Mutations in a nanobody directed at a CinA C-terminal domain-containing protein

The target was a CinA C-terminal domain-containing protein from unclassified Candidatus Omnitrophota.

Target sequence: MLKEKKALEILSKRGLTLAIAESCTGGELANRITNIPGSSQVFLLGIIAYSNQAKNRLLKIPKSVIQAKGAVSYETVKLLAVNIAKLSGAAIGMAITGIAGPTGGSKAKPIGTVLIALASDKKAIAQIFHFSGNRLQIKRMASEKALDMLLKFIG

Starting nanobody, numbered sequentially along the chain: DVQLVESGGGLVQAGGSLRLSCAASGFIFSLASMYWGRQAPGKGREWVSGINRDGSRTAYASSVKGRFTISRDNAKNTLYLQMNNLKPEDTALYYCVKPVRNYPRIIPLEESEAYWGQGTQVTVSS

Co-folded model of the target and the binder:
């Protein structure tokens, strides 16, 4: 069974809704969710917050947080997950930000660094991952890992 | 902040018609199923009608089915209730209702915490 199908089945049975904020994955995660017929009963909203200005204006991430911690950080990705849930009215918010390459990496945050967060009214979690590969491979692995995290979060 | 402002109530003779409106703000209207409720004098709140996020599905309490029509205009963030063939037992304060979370489909309102507007009075004289 596809991970996205399993996740949607669990969410639907529990009466829980989902919203997603993406950056480096460019909509690939939302696309996988929407490939499943009936996803509209669960998936309310996706935003591709592909710039710091979009994160600030649409998802209310303070400019000071982005300046201090960067767009690829525990702090930013947690806020993205919390705020996409608030904006959409969804029970669960999920967010991805990272560095898919071929440029944009640093010693502290090399290419392939991806932060993924999940938030509900009960908890918020975030994890860091370090993927290897080209830009498209990193995007695909990040999307796959986000589904793994979602399945664990809803259990 | 979620705000639900009802209008269109009034005094009408039995057999008459009224159209209620609800102006909604403070949330993304097109993501939410929406509902009408009512409270007759001396009675508890009762569910009247519901509509899913895009208006493709509707549901009605048995007491109003065939007489009332719920609709929505997502471009105007407005919910409507067309009430035809009104009866004295329809006399009530009518409320626009939105669950705290957004649900794309119609849900049982008793299973969710909800925002209720201040209501608009409908009085049906015999």
């Amino acid at each position: 069974m596809l991970k996205e199908k399993k996740a949607l089945e669990i969410l639907s049975k529990r009466g829980l809704t989902l919203a997603i904020a993406e950056s480096c994955t460019g909509g690939e995660l939302a696309n996988r969710i929407t490939n499943i017929p009936g996803s509209s009963q669960v998936f309310l909203l996706g935003i591709i917050a592909y710039s710091n200005q979009a994160k600030n204006r649409l998802l209310k991430i303070p400019k000071s947080v982005i300046q201090a911690k960067g767009a690829v950080s525990y702090e930013t990705v947690k806020l993205l997950a919390v705020n996409i849930a608030k904006l959409s009215g969804a029970a669960i918010g999920m967010a991805i930000t990272g560095i898919a390459g071929p440029t944009g990496g640093s010693k502290a945050k090399p290419i392939g660094t991806v932060l993924i967060a999940l938030a509900s009214d009960k908890k918020a979690i975030a994890q860091i991952f370090h993927f290897s590969g080209n830009r498209l491979q990193i995007k695909r692995m990040a999307s796959e890992k986000a589904l793994d995290m979602l399945l664990k979060f809803i259990g | 902040d979620v705000q639900l402002v009802e209008s269109g109530g009034g005094l009408v003779q039995a057999g008459g018609s009224l159209r209620l409106s609800c102006a909604a703000s403070g949330f993304i209207f097109s993501l939410a199923s929406m509902y009408w409720g009512r409270q007759a004098p001396g009675k508890g709140r009762e569910w009247v009608s519901g509509i899913n996020r895009d208006g493709s599905r509707t549901a009605y309490a048995s007491s109003v089915k065939g007489r009332f029509t719920i609709s929505r205009d997502n471009a105007k963030n407005t919910l409507y209730l067309q009430m035809n063939n009104l009866k004295p037992e329809d006399t009530a304060l009518y409320y626009c209702v939105k669950p705290v979370r957004n649900y794309p489909r119609i849900i049982p309102l008793e299973e969710s915490e909800a925002y209720w507007g201040q209501g608009t009075q409908v009085t049906v004289s015999s």

All structures and changes in binding described here were predicted by computation, and none was observed experimentally.

Design 1. The starting nanobody, the first template, received I28L/R101V/P104I. In CDR1, I28 had rested on target L87. In CDR3, R101 had touched target A91 and formed a salt bridge with D121, while P104 had lain against target Q41 and L44. The design came out ahead in the prediction and became the template. L28 and V101 kept the packing contacts, although the salt bridge was lost. I104 lay against target G15, L16, Q41 and V42 and made a main-chain hydrogen bond with G15. Nearby, binder N102 gained a backbone hydrogen bond to target T17, and binder Y103 met target L16. Replacing proline frees a backbone NH, which may have helped the loop settle, but no mutation was tested separately.

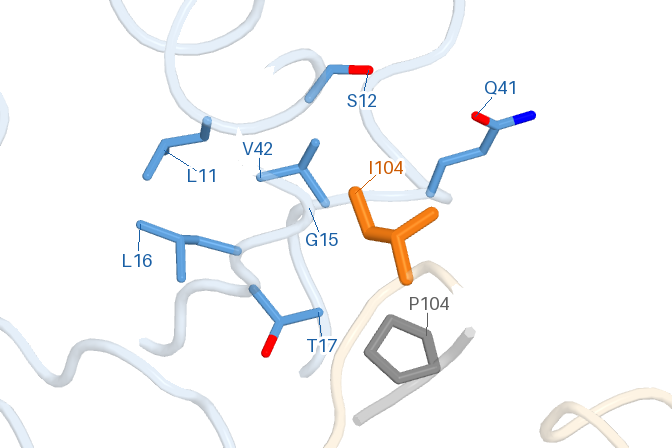
P104I near target G15, L16, Q41 and V42, with the old binder laid onto the new pose, the old side chain gray, the new one orange and target residues blue. Each close-up shows one of several predicted models, with close polar atoms joined by dashes; the description keeps to bonds found in a majority of the models.

Design 2. L28I/S30D/V101R/I104G altered the residues touching target L87 (L28), A91 (V101) and the patch around L16 and V42 (I104), along with S30, which had no steady partner. The combination was computed to be highly unfavorable, and the template was kept. No reliable bound structure emerged. Since positions 28 and 101 merely returned to their starting residues, suspicion fell on the added charge at 30 or the flexible glycine at 104.

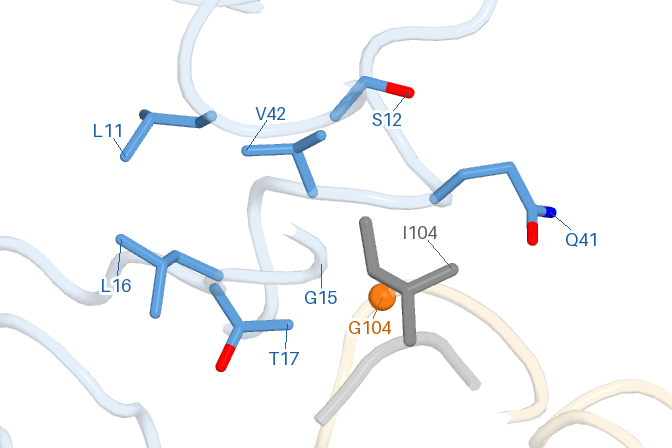
I104G beside target G15, L16, Q41 and V42.

Design 3. The next mutations were L28I/L31F/R53G/N102Y. Binder L28 and L31 had touched target L87 and S88, respectively. R53, in CDR2, had hydrogen-bonded to the backbone of target S40 and leaned on L44, and N102 had bonded to target T17, S88 and G89. By the model, this nanobody was far less likely to bind than the template, and it could not be placed with confidence. Loss of the arginine contacts and crowding by the new rings were both plausible causes.

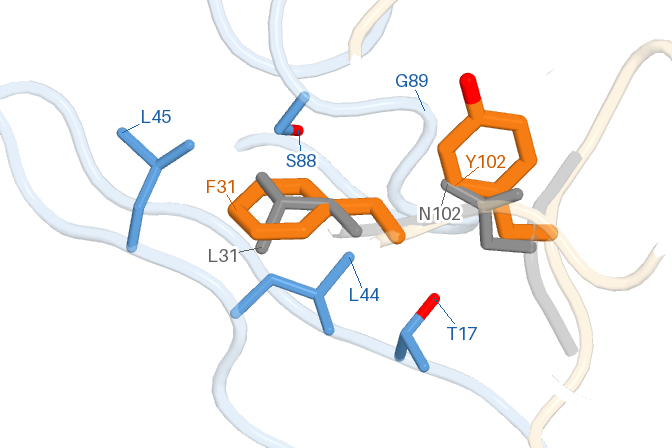
N102Y and L31F with target T17, L44, L45, S88 and G89.

Design 4. L31Y alone replaced the leucine lying against target S88. It was predicted to be severely damaging and was not retained. There was no dependable pose to inspect, but the effect belonged to this one position. Tyrosine is longer and more rigid than leucine, and probably did not fit the space.

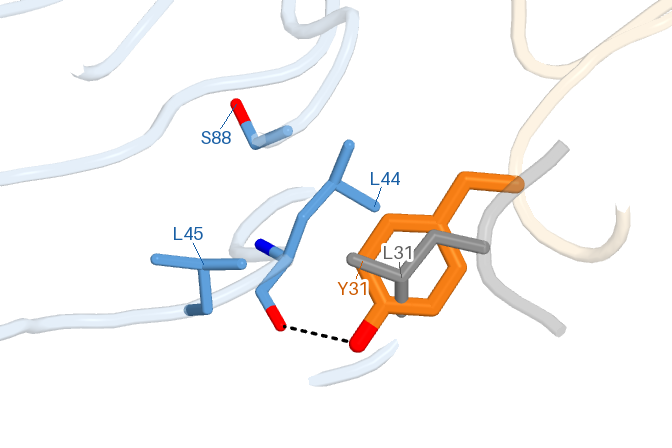
L31Y near target L44, L45 and S88.

Design 5. L31S/N102G/Y103I/I104A shortened the binder side chain next to target S88 and three consecutive CDR3 residues, which had engaged target G15 to T17, Q41, V42, S88 and G89. The design greatly underperformed the template in silico, leaving its contacts uncertain. Backbone hydrogen bonds need no particular side chain in principle, but trimming so much may have removed the packing that supported them.

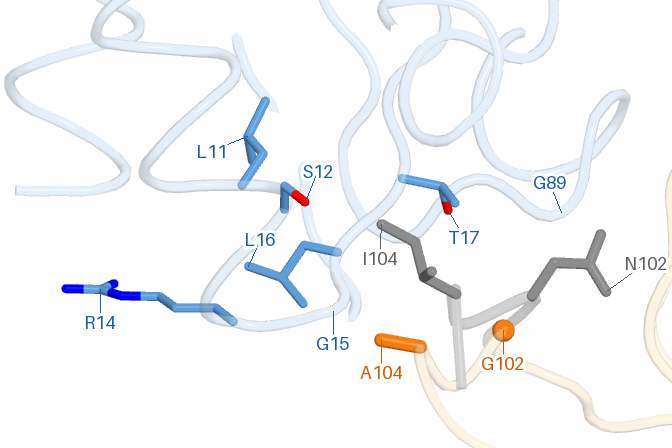
I104A and N102G, laid onto the template's pose, near target G15, L16, T17 and G89.

Design 6. In L28W/L31F/N102S/I104Y, aromatic residues replaced the aliphatic ones on target L87, S88 and the L16 and V42 patch, and serine replaced the asparagine beside target G89. The design fell far behind the template in the prediction, with no credible binding geometry. The rings may have been too bulky, although the contribution of each mutation was unresolved.

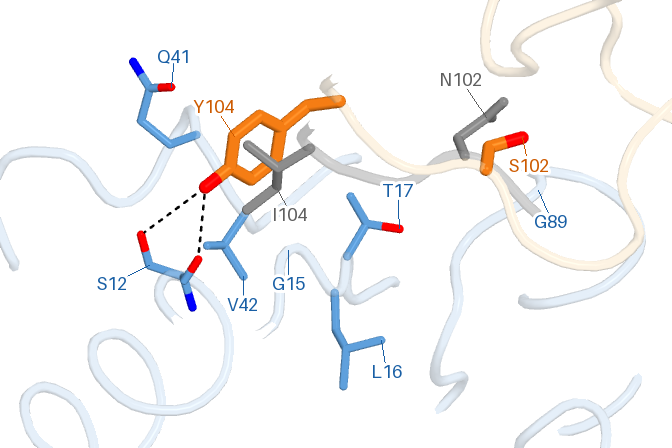
I104Y and N102S with target G15, L16, T17, Q41, V42 and G89.

Design 7. L28W/L31Y/R53N/I104F changed both CDR1 contacts with target L87 and S88, the arginine reaching target S40 and L44, and the isoleucine on target L16 and V42. The set was computed to be strongly unfavorable and gave no trustworthy complex. It included L31Y, already very damaging alone in the model, so it revealed little about the other three mutations.

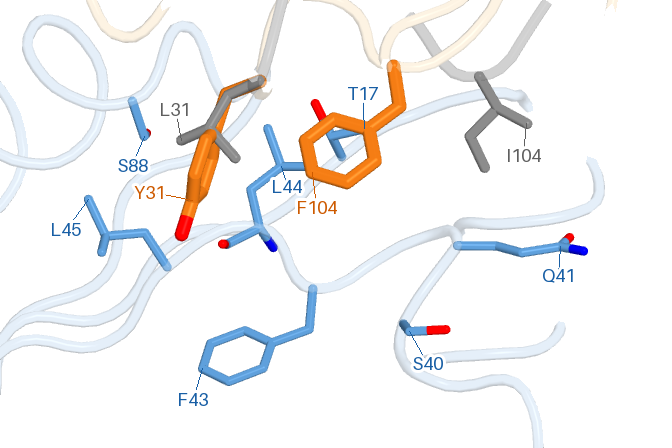
I104F and L31Y, superimposed on the template's pose, near target T17, Q41, L44, L45 and S88.

Design 8. R53Q/Y103H/I104N/R105E replaced the binder's contacts with target S40 and L44 (R53), L16 (Y103) and the surrounding patch (I104), as well as R105, which had only grazed target K13. Binding was much less likely, by the model, and no firm pose was found. Polar side chains at 103 and 104 would be costly to bury against nonpolar ones, though the shift toward negative charge could also have mattered.

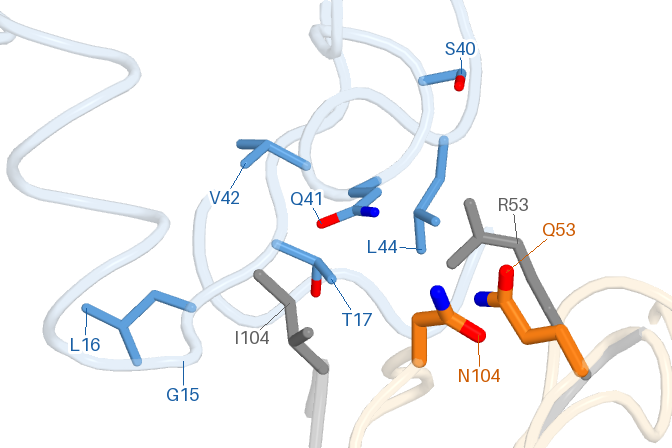
I104N and R53Q, laid onto the template's pose, with target L16, S40, Q41, V42 and L44.

Design 9. L31F/V101H/Y103K/I104L involved residues that had rested on target S88, A91, L16 and the L16 and V42 patch, respectively. This design underperformed the template by a wide margin in silico, and its interface could not be defined. Leucine preserved the hydrophobic character of position 104, but its different branching, the rings at 31 and 101 or the charge at 103 could each have disturbed the fit.

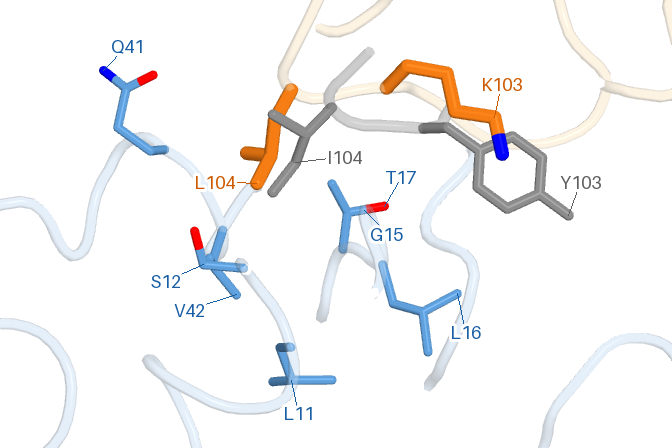
I104L and Y103K beside target G15, L16, Q41 and V42.

Design 10. N102S was made alone, still on design 1. The asparagine had formed backbone hydrogen bonds with target T17 and G89, bonded to the backbone of S88 and pressed against G89. The mutation was predicted to be advantageous, and this design became the template. S102 kept the bonds to target T17 and G89 but gave up the S88 bond and the packing. Lost contacts did not explain a gain; perhaps a smaller side chain let the main chain sit with less strain. The result suggested that design 6 had suffered from its other mutations.

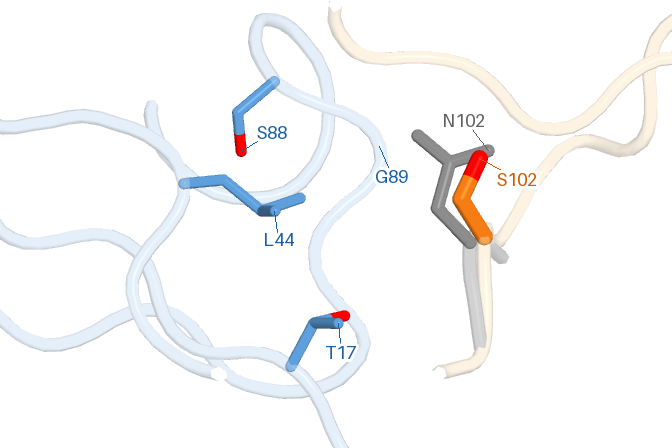
N102S among target T17, L44, S88 and G89.

Design 11. The new template received L31N/R53P/R105L. Here L31 had brushed target L44, L45 and S88, R53 had engaged target S40 and L44, and R105 had skimmed target S12 to G15. The design came out far behind in the prediction and lacked a reliable pose. Proline could not supply arginine's side-chain hydrogen bond and might have distorted CDR2, but the other mutations could not be cleared.

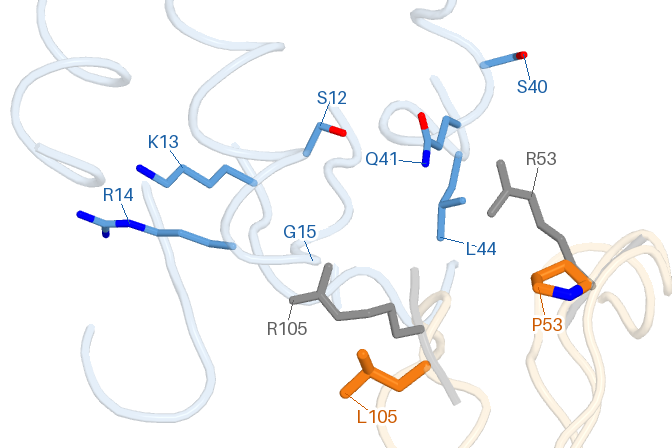
R105L and R53P, superimposed on the template's pose, near target S12 to G15, S40 and L44.

Design 12. S30G/V100H/L109P/E110S lay outside the core of the interface: V100 had lightly touched target G89, and the others had no persistent partner. The design outperformed the template in silico and replaced it. H100 still only grazed target G89, and the rest gained no steady contact, so direct interactions did not account for the result. An effect on loop shape or flexibility was possible.

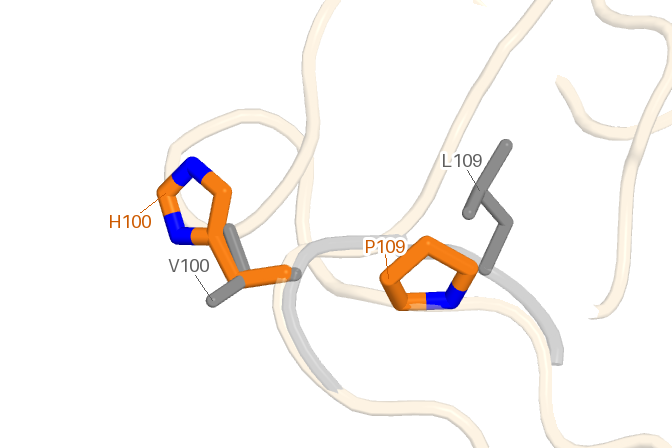
V100H and L109P, with no target residue close enough to be drawn.

Design 13. S102Q lengthened the residue whose backbone bonded to target T17 and G89. It was computed to be unfavorable, and serine stayed. Q102 preserved both bonds and added packing against target G89, but binder Y103 lost a contact it had made with target A91. Like asparagine, glutamine touched more of the target than serine yet fared worse, suggesting that extra bulk here disturbed the seating of the loop.

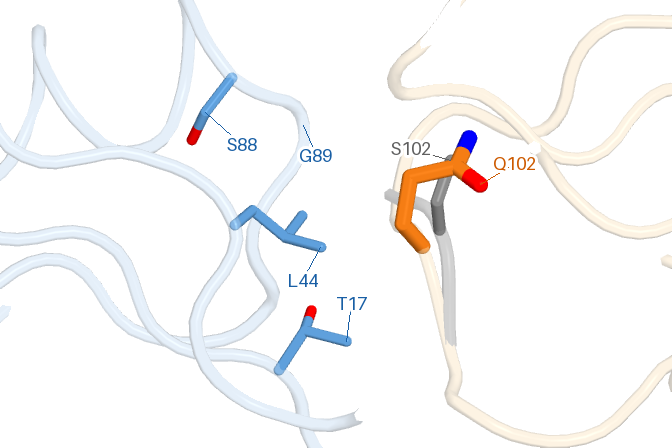
S102Q among target T17, L44, S88 and G89.

Design 14. L28F/R53Q/R105F exchanged the leucine on target L87 and two arginines. R53 had bonded to the backbones of target S40 and Q41 and lain against L44, while R105 had loosely bordered target S12 to G15. The combination was predicted to be highly damaging, with no convincing bound arrangement. Glutamine may have lacked the reach of R53, although that mutation was not isolated.

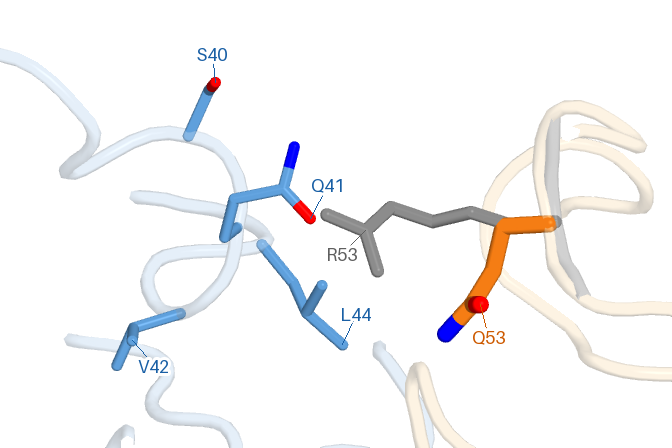
R53Q, laid onto the template's pose, beside target S40, Q41, V42 and L44.

Design 15. S102Q/Y103Q/I104R rewrote the CDR3 segment that had bonded to target G15, T17 and G89 and covered L16, Q41, V42 and A91. By the model, it was far less likely to bind than the template, and its placement was uncertain. Beyond the predicted cost of S102Q, polar and charged groups probably suited this largely nonpolar surface poorly.

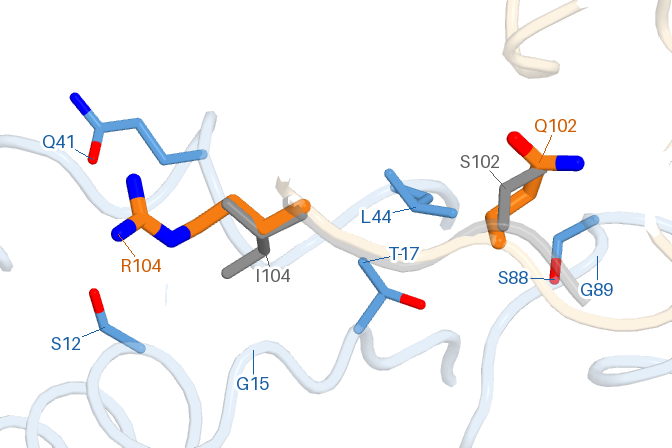
I104R and S102Q near target G15, T17, Q41, L44, S88 and G89.

Design 12 was the best overall and came out far ahead of the starting nanobody in the prediction, with moderate confidence in its modelled interface. It carried I28L/S30G/V100H/R101V/N102S/P104I/L109P/E110S.

Final sequence: DVQLVESGGGLVQAGGSLRLSCAASGFLFGLASMYWGRQAPGKGREWVSGINRDGSRTAYASSVKGRFTISRDNAKNTLYLQMNNLKPEDTALYYCVKPHVSYIRIIPPSESEAYWGQGTQVTVSS

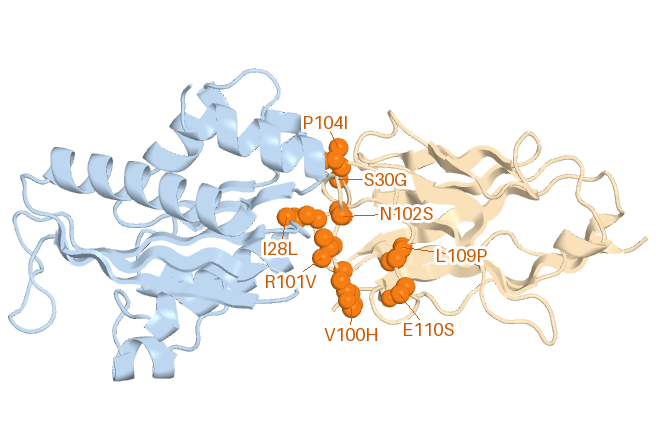
The whole final complex, with the target pale blue, the binder pale orange and side chains that differ from the start as orange spheres.

Against this target, the predictions favored a CDR3 whose backbone at 102 and 104 hydrogen-bonded to target G15, T17 and G89. Its preferred side chains were a small serine at 102, valine at 101 on target A91, tyrosine at 103 on target L16 and A91, and isoleucine at 104 on the patch around target L16 and V42. On the flanks, binder leucines 28 and 31 met target L87 and S88, and the long side chain of binder R53 reached the backbone of target S40 and Q41. The clearest things to avoid were tyrosine at 31 and the larger amide side chains at 102. The predictions also disfavored designs that replaced R53, Y103 or I104, although that evidence came only from combined mutations.